# Swapping residues in an antibody against a Microviridae nonstructural protein

The target, a nonstructural protein from Microviridae sp.: MKLNAYTIFDVASGIYMRPFFSQADGQAIRGFKDIATDADHEVGKHPEDYTLFRVGSFNDTTGKMDGDELEKLATGLEMVAQDRQPTQADLKLATEG

The starting antibody Fv, numbered sequentially along each chain (H: heavy, L: light, target residues unprefixed): VH: QVQLKESGPGLVAPSQSLSITCTVSGFSITGQAMNWVRQPPGKGLEWLGMIVTPEYIAYNSALKSRLSISKDNSKSQVFLKMNSLHTDDTARYYCARQYYGGLDYWGQGTTLTVSS VL: DIQMTQSPASLSASVGETVTITCRASGNIYKRLAWYQQKQGKSPQLLVYYADKLADGVPSRFSGSGSGTQYSLKINSLQPEDFGSYYCQHLGGPPSTFGGGTKLEIK

Modelled complex:
Amino acid sequence: MKLNAYTIFDVASGIYMRPFFSQADGQAIRGFKDIATDADHEVGKHPEDYTLFRVGSFNDTTGKMDGDELEKLATGLEMVAQDRQPTQADLKLATEG
Amino acid sequence: QVQLKESGPGLVAPSQSLSITCTVSGFSITGQAMNWVRQPPGKGLEWLGMIVTPEYIAYNSALKSRLSISKDNSKSQVFLKMNSLHTDDTARYYCARQYYGGLDYWGQGTTLTVSS
Amino acid sequence: DIQMTQSPASLSASVGETVTITCRASGNIYKRLAWYQQKQGKSPQLLVYYADKLADGVPSRFSGSGSGTQYSLKINSLQPEDFGSYYCQHLGGPPSTFGGGTKLEIK
Repeated sequence: MKLNAYTIFDVASGIYMRPFFSQADGQAIRGFKDIATDADHEVGKHPEDYTLFRVGSFNDTTGKMDGDELEKLATGLEMVAQDRQPTQADLKLATEG
Repeated sequence: QVQLKESGPGLVAPSQSLSITCTVSGFSITGQAMNWVRQPPGKGLEWLGMIVTPEYIAYNSALKSRLSISKDNSKSQVFLKMNSLHTDDTARYYCARQYYGGLDYWGQGTTLTVSS
Repeated sequence: DIQMTQSPASLSASVGETVTITCRASGNIYKRLAWYQQKQGKSPQLLVYYADKLADGVPSRFSGSGSGTQYSLKINSLQPEDFGSYYCQHLGGPPSTFGGGTKLEIK
């Protein structure tokens, strides 16, 4: 199976974090959203500094790692903005008052 | 040994365009945050923008409509373009690397004079 | 966008004095702040990164401090070579901004 390789770039430091692997971009983006909206995580403390990139792949059948061009997938601010969308409960409370 | 060197036209007429090249040696610019900064004569520093990848470019909000930043990783060059020049764009233009929370390496800068 | 308000705009002091330059950010910048020294006719040089860490080769009489929206550069025991201009810069999520600068003149 071919896994995608991802990293998180910290613009303040100019440094990429250690890569991690997932089967699909959606899984990586959800994991990034979880830490970007977590007030106790460094990414969540200042999400404006962080950007998720796809950087390559790993084939778990052959053991081969392939690099690719850095592909921007999401920013920390985008993840925070998505998380602040009103829920159905919030909308019901507003209409029942 | 790290070196950044800006080169540009020196003198340009108003309404024309500026192209400045930053040539880098001593480190790879691939995936690095490279910045442009200018300084009008006798005035302070003004951040113009930065590039990390073709998909990650940011600009000074007031100048965004006139600016374009790009780079060629294989040539170790970063490019600044600015359109519709005014006399107020007269300044020294610097490129700099962003690393560990600061602009740690700066070029010597190149002077642009916008005059009729 | 984060605005940086730097003060004072100019400062005159004697050799051996201690001076403080301040920067206020319009919002929390989480110590993503650098300080630079610029001598006349030269490129800026990094003094402090991450608000309170000295760049390599910077004399220990320089120190940075602050958190949140309030940051300071302190120069103890001023030397003749310390005259020039000083700038703070926010370097968190873009856009980045510089403070207006402080011209330090030695009496």

Every structure here, and every verdict on whether binding rises, falls or holds, is computed rather than measured.

## Step 1: L:Y30→L/L:Y50→R

L:Y30, in CDR-L1, rests against H46, and L:Y50, in CDR-L2, against S13. The pair is predicted to bind no differently, so the starting design remains the incumbent.

The leucine reaches both K45 and H46, while the arginine only grazes S13 and I15. Either neither ring is essential here, or a gain offsets a loss.

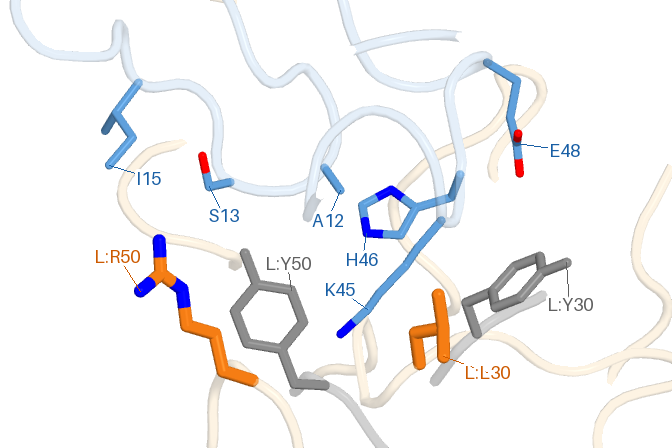
L:Y30→L/L:Y50→R near S13, I15, K45 and H46, with old side chains gray, new ones orange and target residues blue. In every panel, a dashed line is a polar contact in that particular model; only those that persist from model to model count as bonds in the text.

## Step 2: H:E55→Q/H:Y100→N

H:E55, in CDR-H2, lies against K72 and hydrogen-bonds to it through the backbone. H:Y100, in CDR-H3, touches I15 and shares a backbone hydrogen bond with S13. Against the incumbent, this pair likely wins on binding, and it is carried forward.

Both hydrogen bonds survive, as backbone bonds often do when side chains change. No new contact explains the gain, and neither swap can take sole credit.

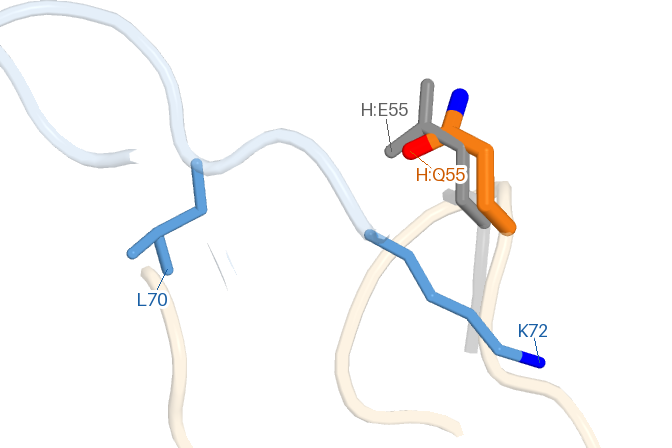
H:E55→Q beside L70 and K72.

## Step 3: H:G101→Y

H:G101, in CDR-H3, makes a backbone hydrogen bond with A12. Tyrosine here presumably makes a binder superior to the incumbent, and it stays.

The new residue lies against A12 and S13, and H:Q98 gains a hydrogen bond to the A12 backbone. Although L:Y50 loses touch with S13, the ring probably covers loop surface that glycine cannot.

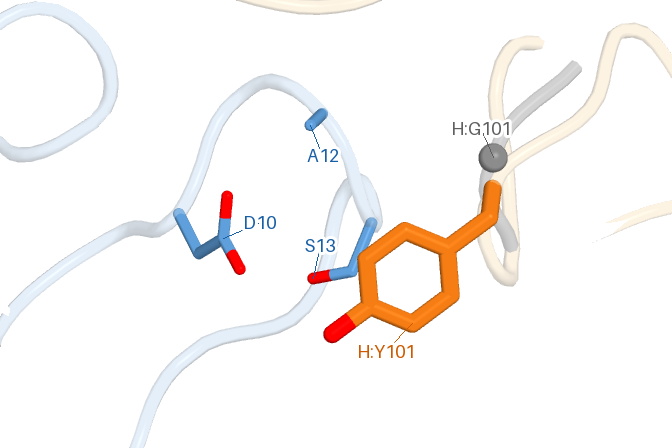
H:G101→Y with D10, A12 and S13.

## Step 4: H:A33→L/H:V52→L

H:A33, in CDR-H1, scarcely reaches F9, while H:V52, in CDR-H2, sits against it. The prediction is improved binding, and both leucines join the incumbent.

H:L33 contacts F9 and V11, and H:L52 contacts F9 and F53, which H:T53 no longer touches. Longer nonpolar side chains plausibly fill the space over this hydrophobic patch better, though their separate shares are unknown.

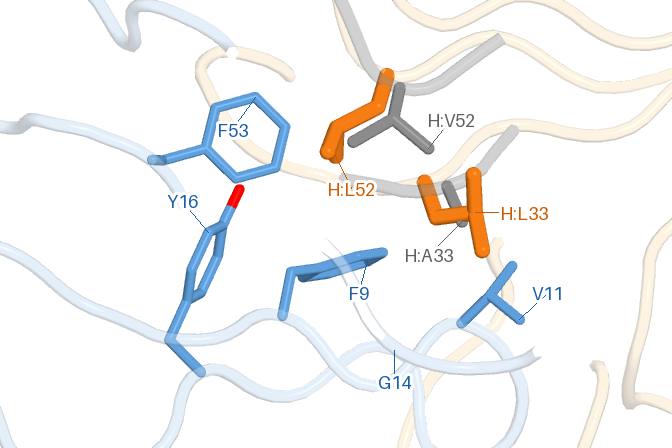
H:A33→L/H:V52→L around F9, V11 and F53.

## Step 5: L:G93→S

L:G93, in CDR-L3, forms a backbone hydrogen bond to D49. Binding-wise, the serine variant is predicted to be impaired, so glycine stays.

Serine keeps that bond, touches E48 and hydrogen-bonds to its backbone. But L:R32 loses its salt bridge with D10 and its hydrogen bond to the target's Y50, and L:Y30 loses its bond to the K45 backbone. Even a small side chain may nudge the neighboring loop out of place.

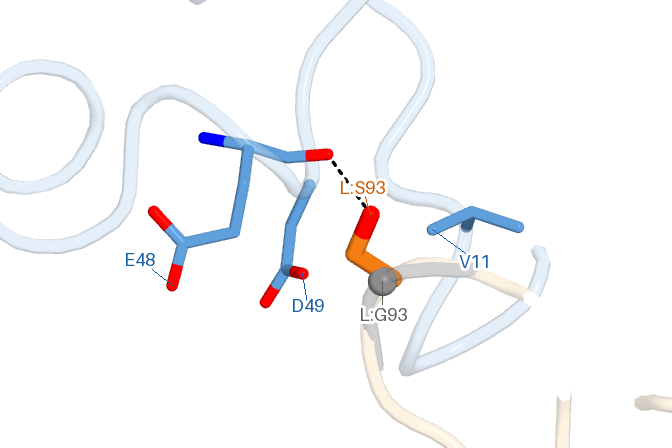
L:G93→S next to E48 and D49.

## Step 6: H:L52→V/H:Y99→Q

H:L52 spans F9 and F53, and H:Y99, in CDR-H3, leans on I15. These swaps are expected to make the antibody bind far worse, and both are dropped.

Valine keeps only F9, and glutamine leaves I15 to brush S13 and G14. L:R32 again loses D10 and the target's Y50. Thinning two nonpolar contacts at once is the probable cost.

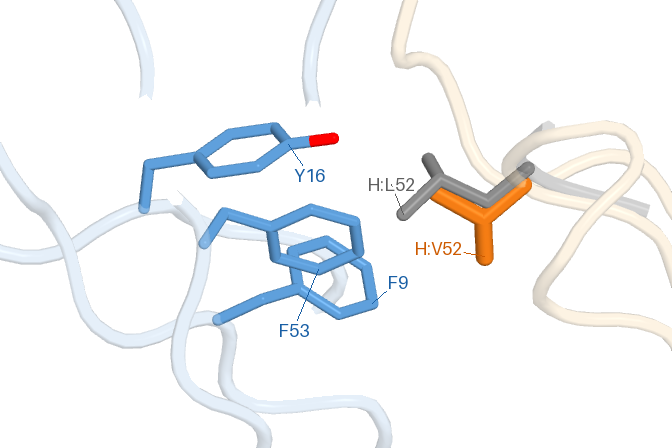
H:L52→V near F9 and F53.

## Step 7: H:Q98→I

H:Q98, in CDR-H3, hydrogen-bonds to the backbone of V11 and A12. Against the incumbent, isoleucine likely ties on binding, and it is not adopted.

It trades those bonds for nonpolar contact with A12, and H:Y101 loses a backbone bond with S13. The glutamine's bonds seem replaceable, perhaps because burying a polar group costs about as much as its bonds return.

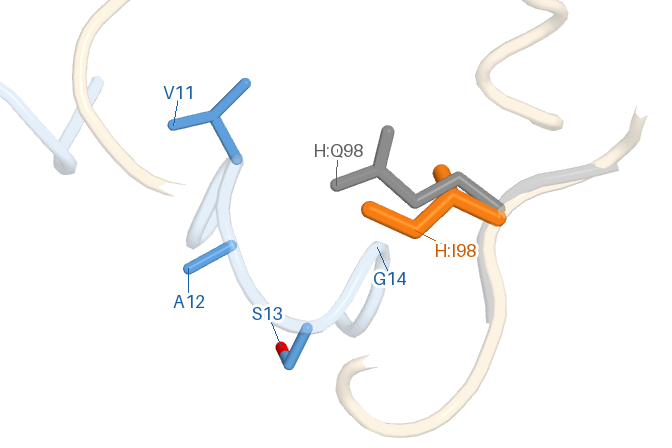
H:Q98→I along the loop from V11 to G14.

## Step 8: H:T53→P/L:G92→Y

H:T53, in CDR-H2, touches L70, while L:G92, in CDR-L3, sits at the fringe of V11, A12 and D49. The pair presumably leaves the binder far inferior to the incumbent, and it is discarded.

The variant cannot be placed reliably on the target, so there are no contacts to read. Proline might distort its loop, or tyrosine might not fit where glycine does.

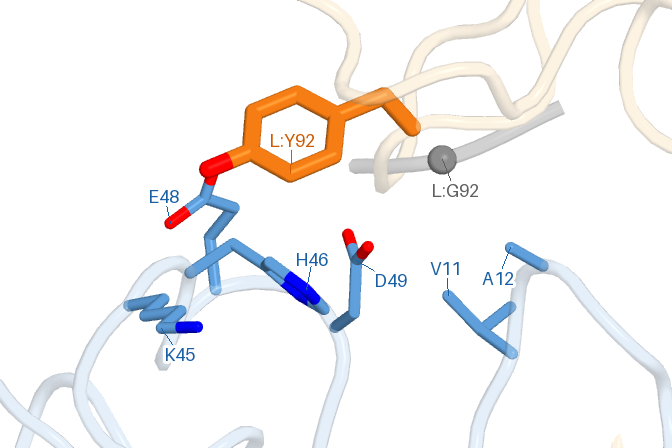
L:G92→Y, laid onto the earlier design's pose, near V11, A12 and D49.

## Step 9: H:Y56→R

H:Y56, in CDR-H2, nestles among F9, V11, T51 and F53. The prediction for arginine is severely impaired binding, so tyrosine remains.

This swap alone leaves the modelled binding mode uncertain. A flexible, charged side chain is probably a poor substitute for a ring on this largely hydrophobic surface.

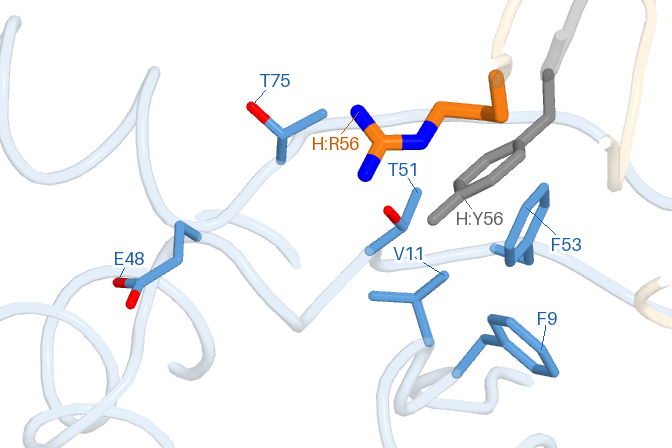
H:Y56→R with F9, V11, T51 and F53.

## Step 10: H:T53→D/L:Y30→E

H:T53 contacts L70, and L:Y30 lies along K45 and H46, hydrogen-bonding to the K45 backbone. Binding-wise, this variant is predicted to be badly impaired, and the incumbent stands.

Aspartate only skims F53 and L70, while glutamate hydrogen-bonds to H46 but gives up K45. H:Y56 loses F9, and L:R32 loses D10. A charge beside the hydrophobic patch may be to blame, though the glutamate could contribute too.

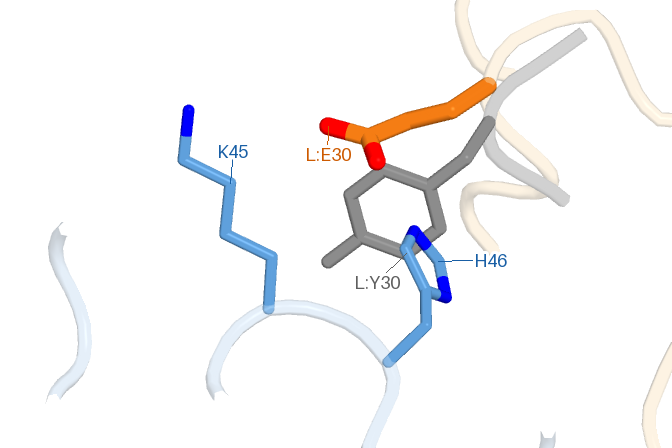
L:Y30→E beside K45 and H46.

## Step 11: L:G92→E/L:G93→E

L:G92 lightly contacts V11, A12 and D49, and L:G93 makes its backbone bond to D49. The glutamates are expected to make the antibody bind far worse, and neither is kept.

Both land near E48, and L:E92 is also close to D49, so repulsion between like charges is the likely reason. The salt bridge from L:R32 to D10 disappears as well.

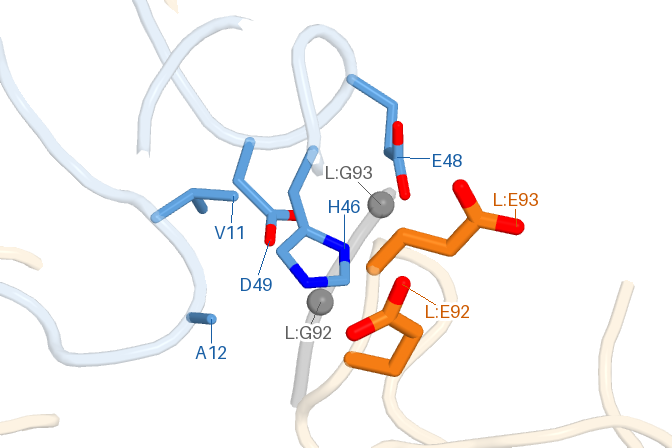
L:G92→E/L:G93→E near E48 and D49.

## Step 12: H:Q98→T/L:K53→N

H:Q98 bonds to the backbone of V11 and A12, whereas L:K53, in CDR-L2, has no consistent contact with the target. Against the incumbent, the pair likely wins on binding, and it takes over.

Threonine only brushes the loop from V11 to G14, and asparagine makes no lasting contact either. The contacts do not explain the gain, but as in step 7, the glutamine's bonds look dispensable.

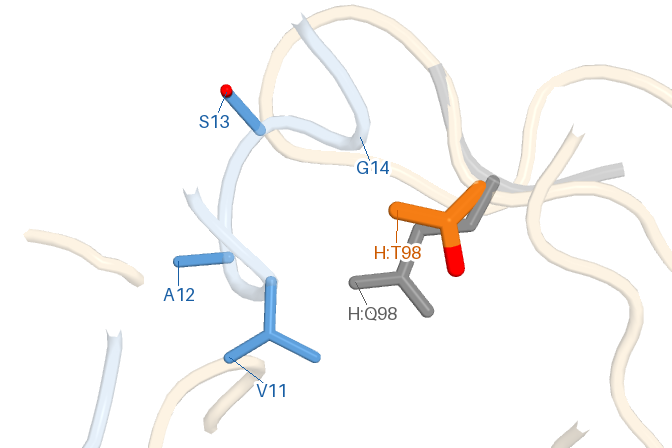
H:Q98→T facing V11, A12, S13 and G14.

## Step 13: L:L91→N/L:G92→S

L:L91, in CDR-L3, rests on A12, and L:G92 just reaches V11, A12 and D49. These swaps presumably make the binder inferior to the incumbent, so they are set aside.

Serine gains a hydrogen bond to D49, but asparagine hardly touches A12. L:Y30 also loses contact with K45, and L:R32 with D10. The new bond apparently cannot pay for these losses.

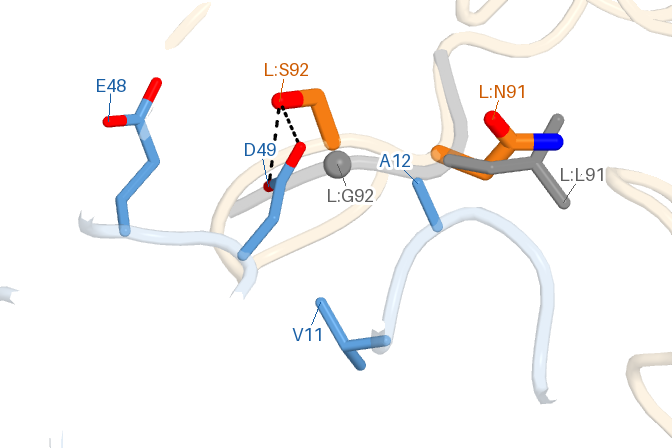
L:L91→N/L:G92→S near V11, A12 and D49.

## Step 14: L:L91→D/L:G92→T

The same positions change again: L:L91 against A12, and L:G92 near V11, A12 and D49. The prediction is greatly impaired binding, and the incumbent is unchanged.

Aspartate still contacts A12, while threonine grazes E48 and D49. The light chain loses the same K45 and D10 contacts, and H:N100 loses one with I15. Bringing another negative charge toward this acidic region may explain the steeper drop.

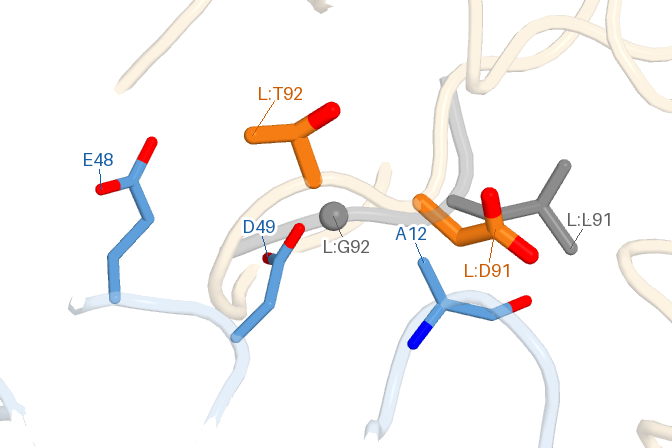
L:L91→D/L:G92→T near A12, E48 and D49, with the old binder laid onto the new pose.

## Step 15: H:L33→A/L:G93→S

H:L33 covers F9 and V11, and L:G93 holds its backbone bond to D49. Binding-wise, the variant is modelled as impaired, and it is not carried forward.

Alanine retains only a faint contact with F9, and H:M50 loses V11. Serine touches E48 and keeps the D49 bond. Since that serine lowers predicted binding alone in step 5, the alanine's share is unclear.

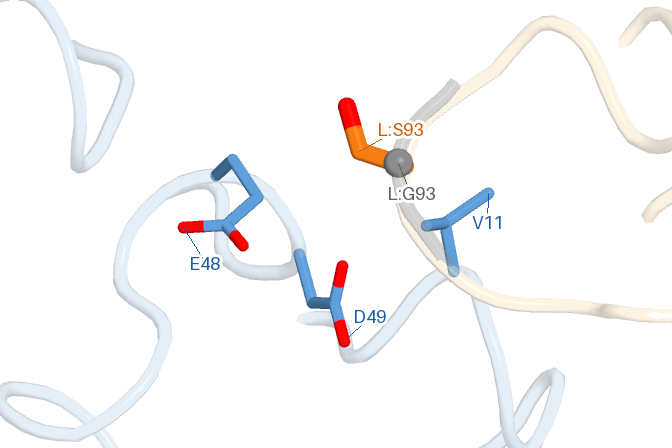
L:G93→S with V11, E48 and D49.

## Step 16: H:Y101→G/L:L91→V

H:Y101 lies against A12 and S13, and L:L91 against A12. This pair is expected to bind worse, so the incumbent holds.

Valine still touches A12, and glycine recovers its backbone bond there, while L:R32 loses its bond to the target's Y50. Step 3 points to the missing ring as the likely cause, though valine may play a part.

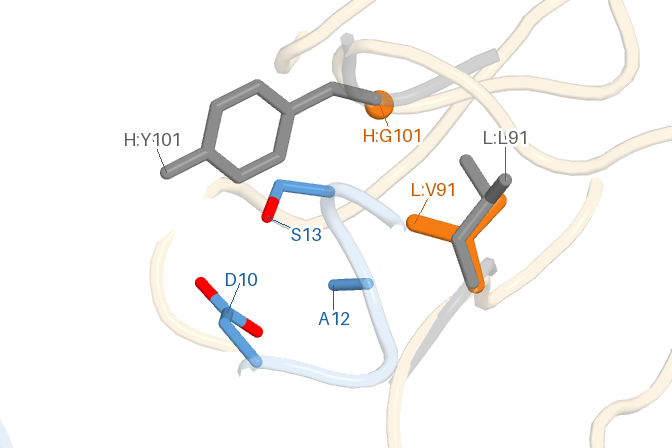
H:Y101→G/L:L91→V around A12 and S13.

## The resulting design

The best design comes from step 12 and carries H:A33→L/H:V52→L/H:E55→Q/H:Q98→T/H:Y100→N/H:G101→Y/L:K53→N. It is predicted to bind far better than the start, with a confidently modelled interface.

Its sequence: VH: QVQLKESGPGLVAPSQSLSITCTVSGFSITGQLMNWVRQPPGKGLEWLGMILTPQYIAYNSALKSRLSISKDNSKSQVFLKMNSLHTDDTARYYCARTYNYGLDYWGQGTTLTVSS VL: DIQMTQSPASLSASVGETVTITCRASGNIYKRLAWYQQKQGKSPQLLVYYADNLADGVPSRFSGSGSGTQYSLKINSLQPEDFGSYYCQHLGGPPSTFGGGTKLEIK

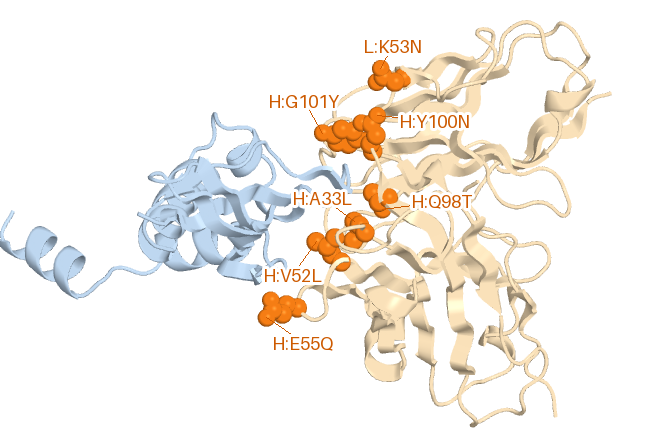
The final complex, with the target pale blue, the binder pale orange and side chains that differ from the start as orange spheres.

## What this target wants

The predictions favor substantial nonpolar side chains over F9, V11 and F53. H:Y56 has the clearest evidence, supported by the leucines at H:33 and H:52, with H:M50 on V11 and H:T53 on L70.

Around A12, S13 and I15, they favor tyrosine over glycine at H:101, and the best design retains H:Y99 and L:L91. H:98 needs no side-chain hydrogen bond, and H:55 and H:100 accept neutral amides while keeping their backbone bonds.

On the acidic side, they favor L:R32 bridging D10 and D49, with L:Y30 alongside on K45 and H46. The D10 bridge vanishes in many of the weaker variants, though no swap tests the arginine directly. Glycine looks best at L:93 and safest at L:92, which only ever changes alongside another position.

The predictions argue against charges on or beside the hydrophobic patch, acidic residues facing E48 and D49, and new hydrogen bonds that come at the expense of neighboring contacts.